A single tyrosine stands out on the helical surface that forms our binding site, a UrcA family protein from Pseudomonadaceae. It shares the site with many acidic side chains, a histidine, an arginine and a patch of leucines and alanines. Our binder is a helical miniprotein of 65 residues.

The target sequence is: MKMYLVPVSLTVSMMAPGALAGAGAISGASGHPAVLQLQAHTLSLQQLLEQPLDQSALSRLEDLSYQLESDLLQLGSPAAPVADPLESLHRAVEHCDASEVKRCAGLYLAAARRWLSGLA

The starting binder is: SLSEPYRERLMRFRVEAHNLVKAGRLEEARRFFEENIREAEAEDSEDARRVKAAIEESYRRFLAA

Here is the predicted structure of the unmutated complex.
């Protein structure tokens, strides 16, 4: 897979509110669309985890896992630190192990937040 | 964990297999599983064996569905 890298300024999604209004770092073509997609899908994951992990929620988590993997493929090697936690999460979802899903999702969220904040 | 090339390969495999299944192209998905298992089996490395095992696990779920 070929990755197209652009400078990314995404303080709005990774940090406290007001980043676009207060940071002044993001105006123009510096954002990579796949980074914005990753942020949005990661937020969806976080919101889904705030609900009981019944069969419907696990099905949606599986779809999100594929969406996140597609995002990482577009981002390529710079996003590699997020890939292992995502693989663990995806496997936990496939096994329908709700407690392991919560554990792996926490590790994924920590890795994704760390990676995204490093882009800022 | 897998080295970078094999991790990317497994991730690409998962997304493509999922897209075939979601589109209802089940025979193509079955062939895709089998082809990727065969390709990984032909390689002589620990990472290739781990990729094969992961694909086989996904294939068992596909067949059970």
């Amino acid at each position: 897979m070929k990755m197209y890298l652009v400078p990314v300024s995404l303080t709005v999604s990774m940090m406290a509110p007001g980043a676009l209004a207060g940071a002044g770092a993001i105006s123009g073509a510096s954002g990579h669309p796949a980074v914005l997609q990753l942020q949005a899908h990661t937020l969806s994951l976080q919101q889904l985890l705030e609900q009981p992990l019944d069969q419907s929620a696990l099905s949606r988590l599986e779809d999100l896992s594929y969406q996140l993997e597609s995002d990482l493929l577009q981002l390529g090697s710079p996003a590699a630190p997020v890939a292992d936690p995502l693989e663990s999460l995806h496997r936990a979802v496939e096994h329908c192990d709700a407690s392991e899903v919560k554990r792996c999702a926490g590790l994924y969220l920590a890795a994704a937040r760390r990676w995204l904040s490093g882009l800022a | 964990s897998l080295s970078e090339p094999y991790r990317e390969r497994l991730m690409r495999f998962r997304v493509e297999a999922h897209n075939l299944v979601k589109a209802g192209r089940l025979e193509e998905a079955r062939r895709f599983f089998e082809e990727n298992i065969r390709e990984a089996e032909a390689e002589d490395s620990e990472d290739a064996r781990r990729v094969k095992a992961a694909i086989e696990e996904s294939y068992r779920r596909f067949l059970a569905a």

Every gain, loss and tie you will hear about is a computer's estimate, as is every structure, and none has been measured.

The binder's first helix makes most of the starting contacts. Its R7 pairs with target D84, M11 and V15 lie against target L73, R14 bridges target E87 and E94, and H18 rests on target Y66. From the third helix, E57 and R61 add further salt bridges. Edits are always to the binder, and each design is compared with the best so far, which I call the template.

We begin with V21→I, and the modelled interaction stays about the same. Neither side chain at this first-helix position keeps contact with the target, so the extra carbon has little to act on. The template is unchanged.

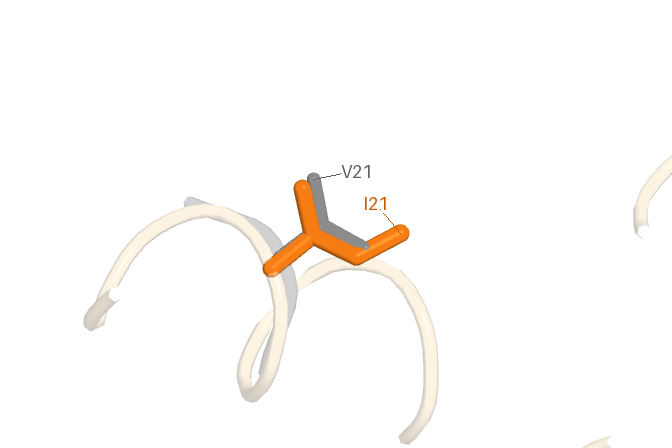
V21→I has no target residue near enough to draw; throughout the close-ups, the old side chain is gray, the new one orange and target residues blue. Throughout, dashed lines are the polar contacts of just the one model drawn; only those that persist from model to model count as bonds in the text.

With R7→M, the design underperforms in silico. The arginine lies against target A83 and forms a salt bridge with D84, while the methionine settles on target E87 instead. That neutral contact apparently does not repay what is lost.

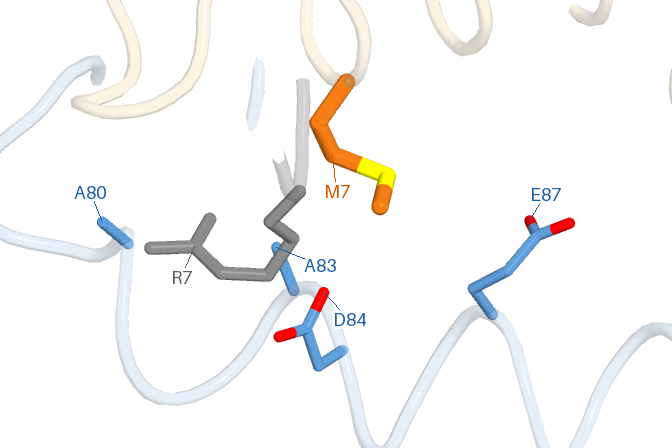
R7→M is shown with target A80, A83, D84 and E87.

R14→I makes the modelled interaction much weaker. In the template, this first-helix arginine leans on target H90 and pairs with E87 and E94, despite the like charge of R91 nearby. With isoleucine, no reliable binding arrangement emerges. A short, branched hydrocarbon can neither reach nor neutralize those acids, which probably explains the loss.

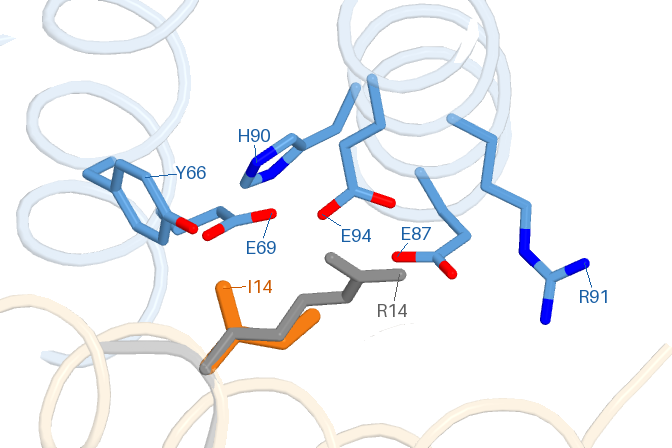
R14→I is laid onto the template's pose, among target Y66, E69, E87, H90, R91 and E94.

Over on the third helix, E57→R performs about as well as the template in silico, and is not kept. The glutamate pairs with target R91 and hydrogen-bonds to H95, but sits near the like charge of E94. Arginine gives up both bonds and faces the like charge of R91. With both signs present on the target, perhaps neither charge is ideal here.

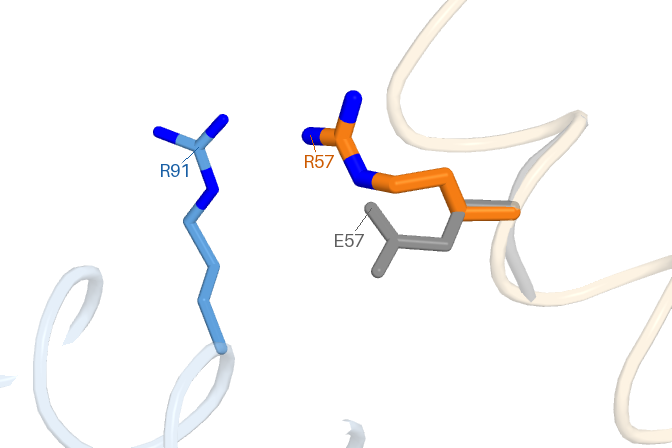
E57→R appears beside target R91, with the old binder laid onto the new pose.

Next comes E8→K, and the modelled interaction gets weaker. This first-helix glutamate only grazes target L73, and the lysine brushes L73, G76 and S77. Such faint contacts do not explain the drop, but adding positive charge is evidently no automatic gain against this acidic site.

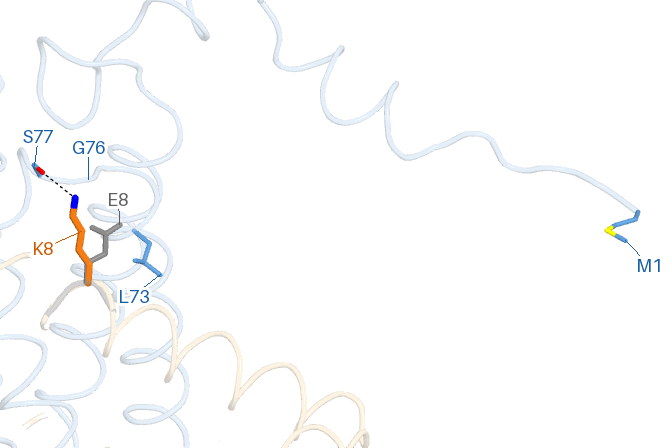
E8→K is drawn with target M1, L73, G76 and S77.

The combination of E4→L, L10→N and E57→Q underperforms in silico. On the first helix, position 4 loses its light touch on target S77 and A80, while N10 turns a glancing contact with target E87 into a hydrogen bond. Q57 keeps the bond to target H95 but loses the salt bridge to R91. We cannot say which edit is responsible.

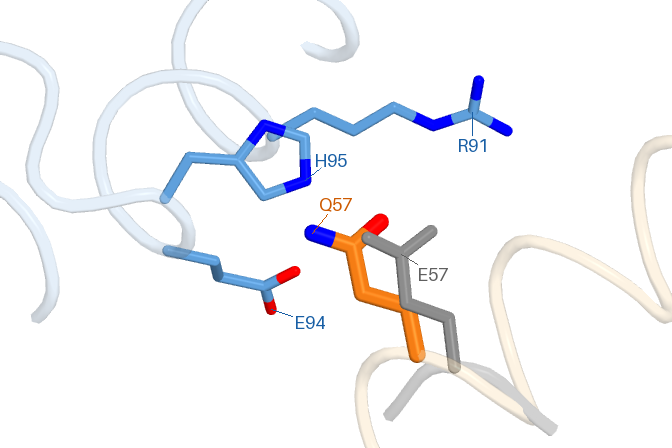
E57→Q is shown with target R91, E94 and H95.

V15→W underperforms by a wide margin in silico. The valine, on the first helix, nestles against target E69, S70 and L73. With tryptophan, the model finds no dependable placement for the binder. The likely reason is size: a double ring has little room where the helices approach so closely.

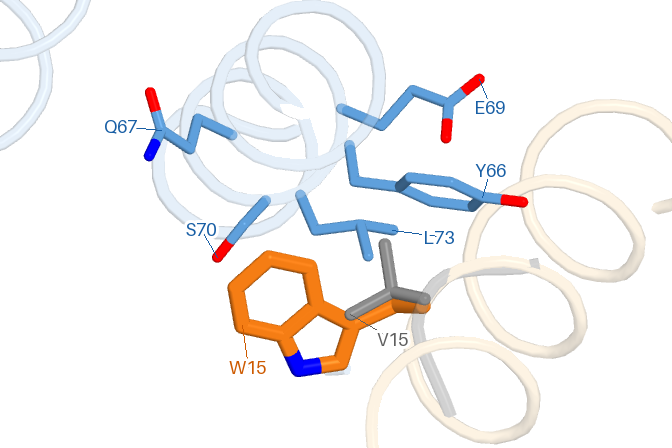
V15→W is laid onto the template's pose, next to target Y66, Q67, E69, S70 and L73.

When S1→T, L10→F and R61→V go in together, the modelled interaction weakens. The binder's opening loop loses its hydrogen bond to target D84, F10 only skims target E87 as leucine did, and V61 gives up the salt bridges to target E62 and E94. Elsewhere, binder R14 gains contact with target Y66, but R7 leaves target A83 and E57 loses its bond to target H95. The missing bridges are a plausible cause, though no edit is isolated.

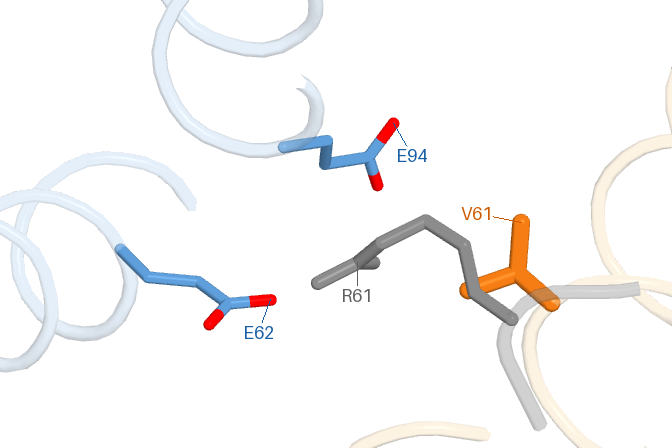
R61→V is drawn with target E62 and E94.

L10→M on its own also underperforms in silico. The leucine's faint contact with target E87 disappears, and binder E57 is no longer close to the like charge of target E94. These small shifts offer no clear explanation, and the starting binder remains our template.

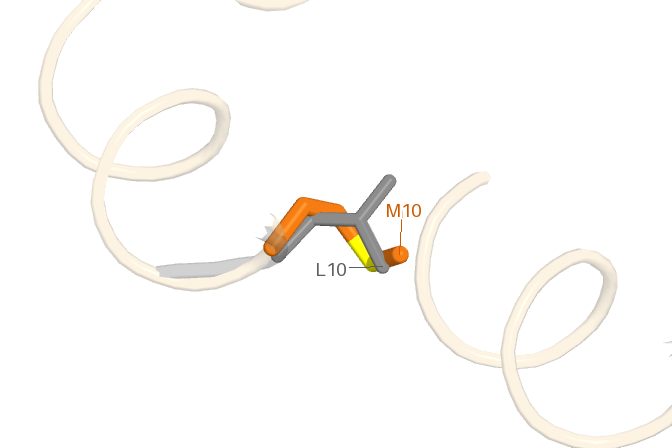
L10→M is shown with the old binder laid onto the new pose and no target residue near enough to draw.

Now we pair H18→R with E57→A, and the modelled interaction gets stronger. R18 lies on target Y66 as the histidine did, bringing a positive charge to an acidic neighborhood. A57 gives up the bonds to target R91 and H95, but also removes a negative charge beside E94. Binder R14 gains contact with target Y66, and binder S58 hydrogen-bonds to target E94. Either edit could be helping, and both enter the new template.

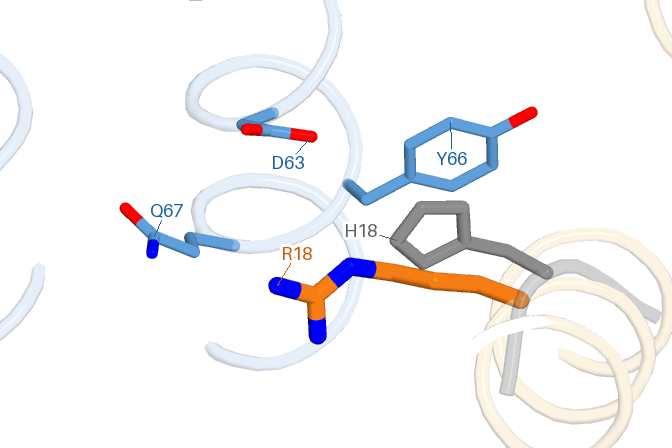
H18→R appears with target D63, Y66 and Q67.

R18→Y makes no real difference to the modelled interaction. The tyrosine rests on target Y66 just as the arginine does, suggesting that a flat side-chain end can serve here with or without a charge. The template keeps R18.

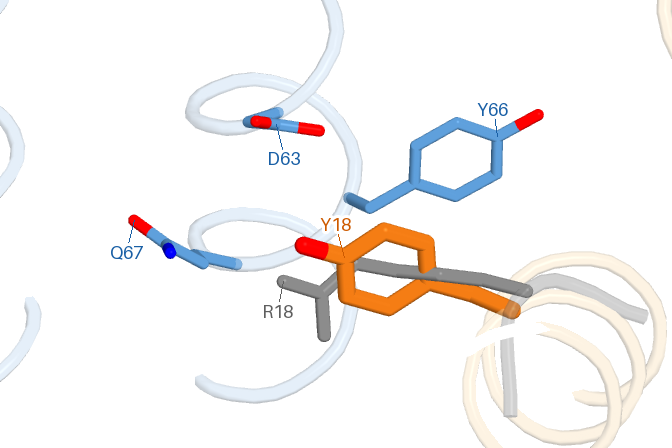
R18→Y appears with target D63, Y66 and Q67.

On the second helix, F33→Y outperforms the template in silico. Neither ring has a lasting contact with the target, and the only interface change is that binder S58 loses its hydrogen bond to target E94. The contacts do not account for the gain, which might arise within the binder's own fold. Y33 is carried forward.

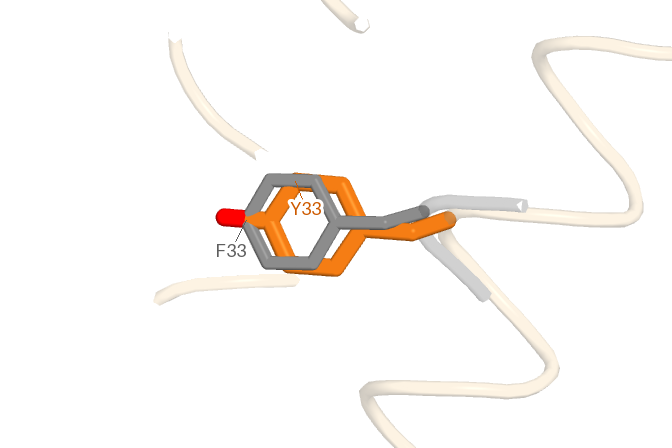
F33→Y is shown with no target residue near enough to draw.

We return to R7→M on this updated template, and the modelled interaction gets weaker. This time the methionine spreads across target A83, D84 and E87, and binder R61 comes to lean on target E62. The salt bridge to D84 is still lost, however, and the broader contact seems insufficient to replace it.

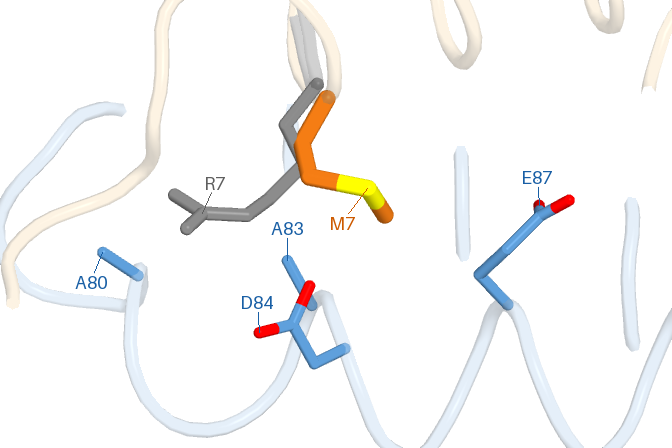
R7→M on the updated template is drawn with target A80, A83, D84 and E87.

Combine Y6→H, R7→M and A42→R, and the design outperforms the template in silico. M7 again trades the salt bridge for contact with target A83, D84 and E87. Positions 6 and 42, on the first and second helices, make no sustained target contact before or after. Binder E4, however, now hydrogen-bonds to target S77 and rests on A80. Since R7→M alone loses ground on the same template, one or both companion edits appear to matter, perhaps by adjusting how the first helix sits. All three join the template.

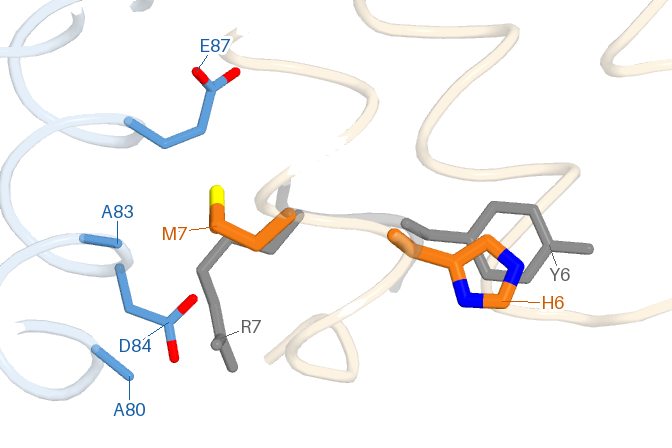
R7→M and Y6→H are shown with target A80, A83, D84 and E87.

After R12→K, the modelled interaction is essentially unchanged. Both first-helix side chains lie against target L73, presumably through the hydrocarbon stem they have in common. R12 stays.

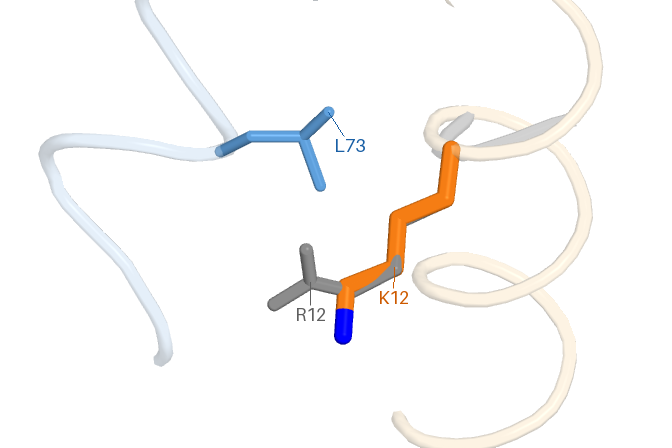
R12→K is drawn beside target L73.

S58→E with R61→W leaves the modelled interaction far weaker. In the template's third helix, S58 just brushes target E94, while R61 pairs with target E62, leans on E94 and hydrogen-bonds to its backbone. The variant has no trustworthy bound structure. Adding an acid and removing a base beside these glutamates is probably unfavorable, and the tryptophan's bulk may add to the trouble.

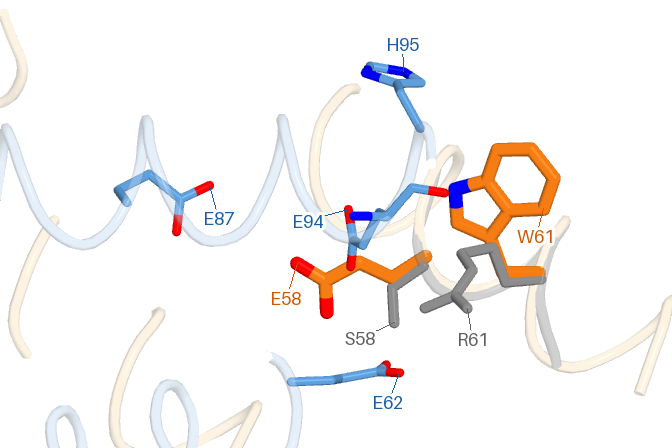
R61→W and S58→E are laid onto the template's pose, near target E62, E87, E94 and H95.

A design carrying E4→S, V15→Y and A57→N underperforms heavily in silico. S4 loses the contacts with target S77 and A80. Y15 still touches target S70 but no longer E69, and N57 gains a hydrogen bond to target E94. The blame cannot be divided, although the result fits the earlier suggestion that position 15 has little room for a ring.

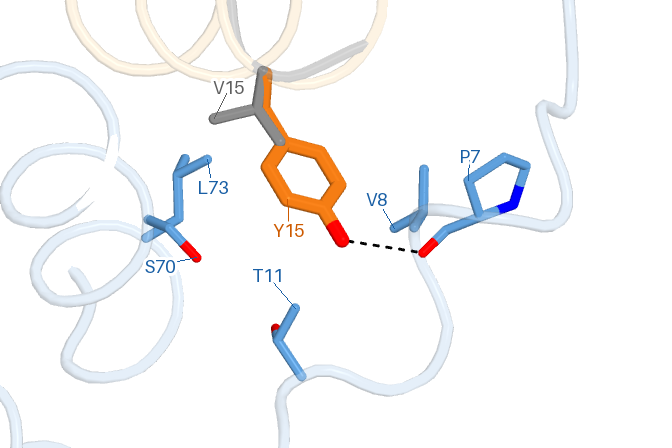
V15→Y is shown with target P7, V8, T11, S70 and L73, with the old binder laid onto the new pose.

With M7→R, R18→H and A54→E, the modelled interaction gets much weaker. R7 recovers its salt bridge to target D84. H18 stays on target Y66 but lacks the bridge to D63 that R18 makes in this template. E54 pairs with target R91, at the price of approaching the like charge of E87. Binder S1 also loses its bond to target D84, and binder E4 lets go of target S77 and A80. The new salt bridges apparently cannot offset the combined losses.

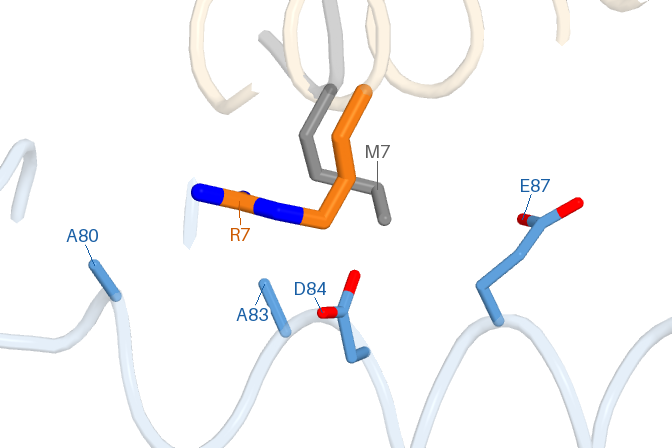
M7→R is drawn with target A80, A83, D84 and E87.

The pair R14→Y and R18→S falls far short of the template in silico. In that template, R14 bridges target E69, E87 and E94, hydrogen-bonds to H90 and lies against Y66, while R18 engages target D63 and Y66. With both replaced, the model offers no credible docking. Neither new side chain can form salt bridges, and the earlier isoleucine result suggests that losing R14 could be enough.

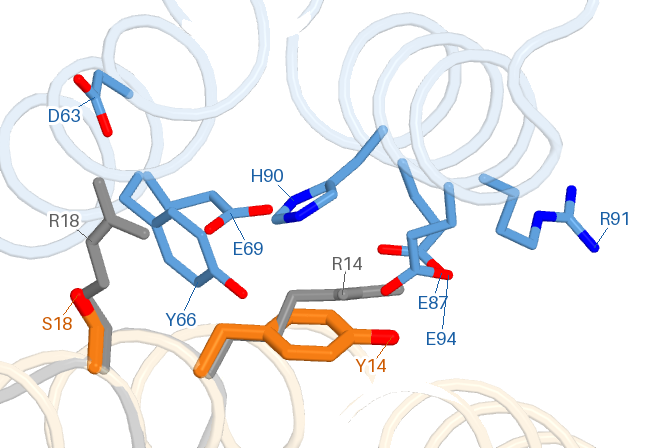
R14→Y and R18→S are laid onto the template's pose, among target D63, Y66, E69, E87, H90, R91 and E94.

The best design overall is therefore the template carrying Y6→H, R7→M, H18→R, F33→Y, A42→R and E57→A. Its predicted interaction is far stronger than that of the starting binder, and its interface is modelled with confidence.

Its sequence is: SLSEPHMERLMRFRVEARNLVKAGRLEEARRFYEENIREAEREDSEDARRVKAAIEASYRRFLAA

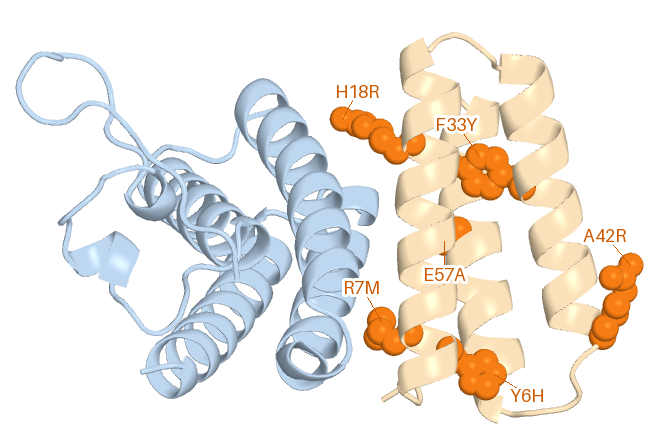
The final complex shows the target in pale blue and the binder in pale orange, with side chains that differ from the start as orange spheres.

So what does this target want? The predictions favor long, positive side chains placed where they reach its acids. The clearest case is binder R14, among target E69, E87, E94 and H90. Binder R61, facing target E62 and E94, also looks worth keeping, though it is only ever replaced alongside other edits. Position 18 suits a side chain that lies on target Y66: arginine can also reach D63, but tyrosine does about as well.

In the middle, the predictions favor a compact valine at binder position 15, against target E69 and S70. Binder M11, never edited, covers target L72, L73 and A83, and either arginine or lysine serves at position 12. Near the binder's start, S1 and E4 hydrogen-bond to target D84 and S77, and leucine is preferred to methionine at position 10. Position 7 depends on context, with arginine favored until methionine arrives together with H6 and R42. Position 57 can do without a charge, and Y33 helps without touching the target.

The predictions argue against bulky rings at position 15, against uncharged replacements for R14 or R61, and, more tentatively, against new acids facing target E87 and E94.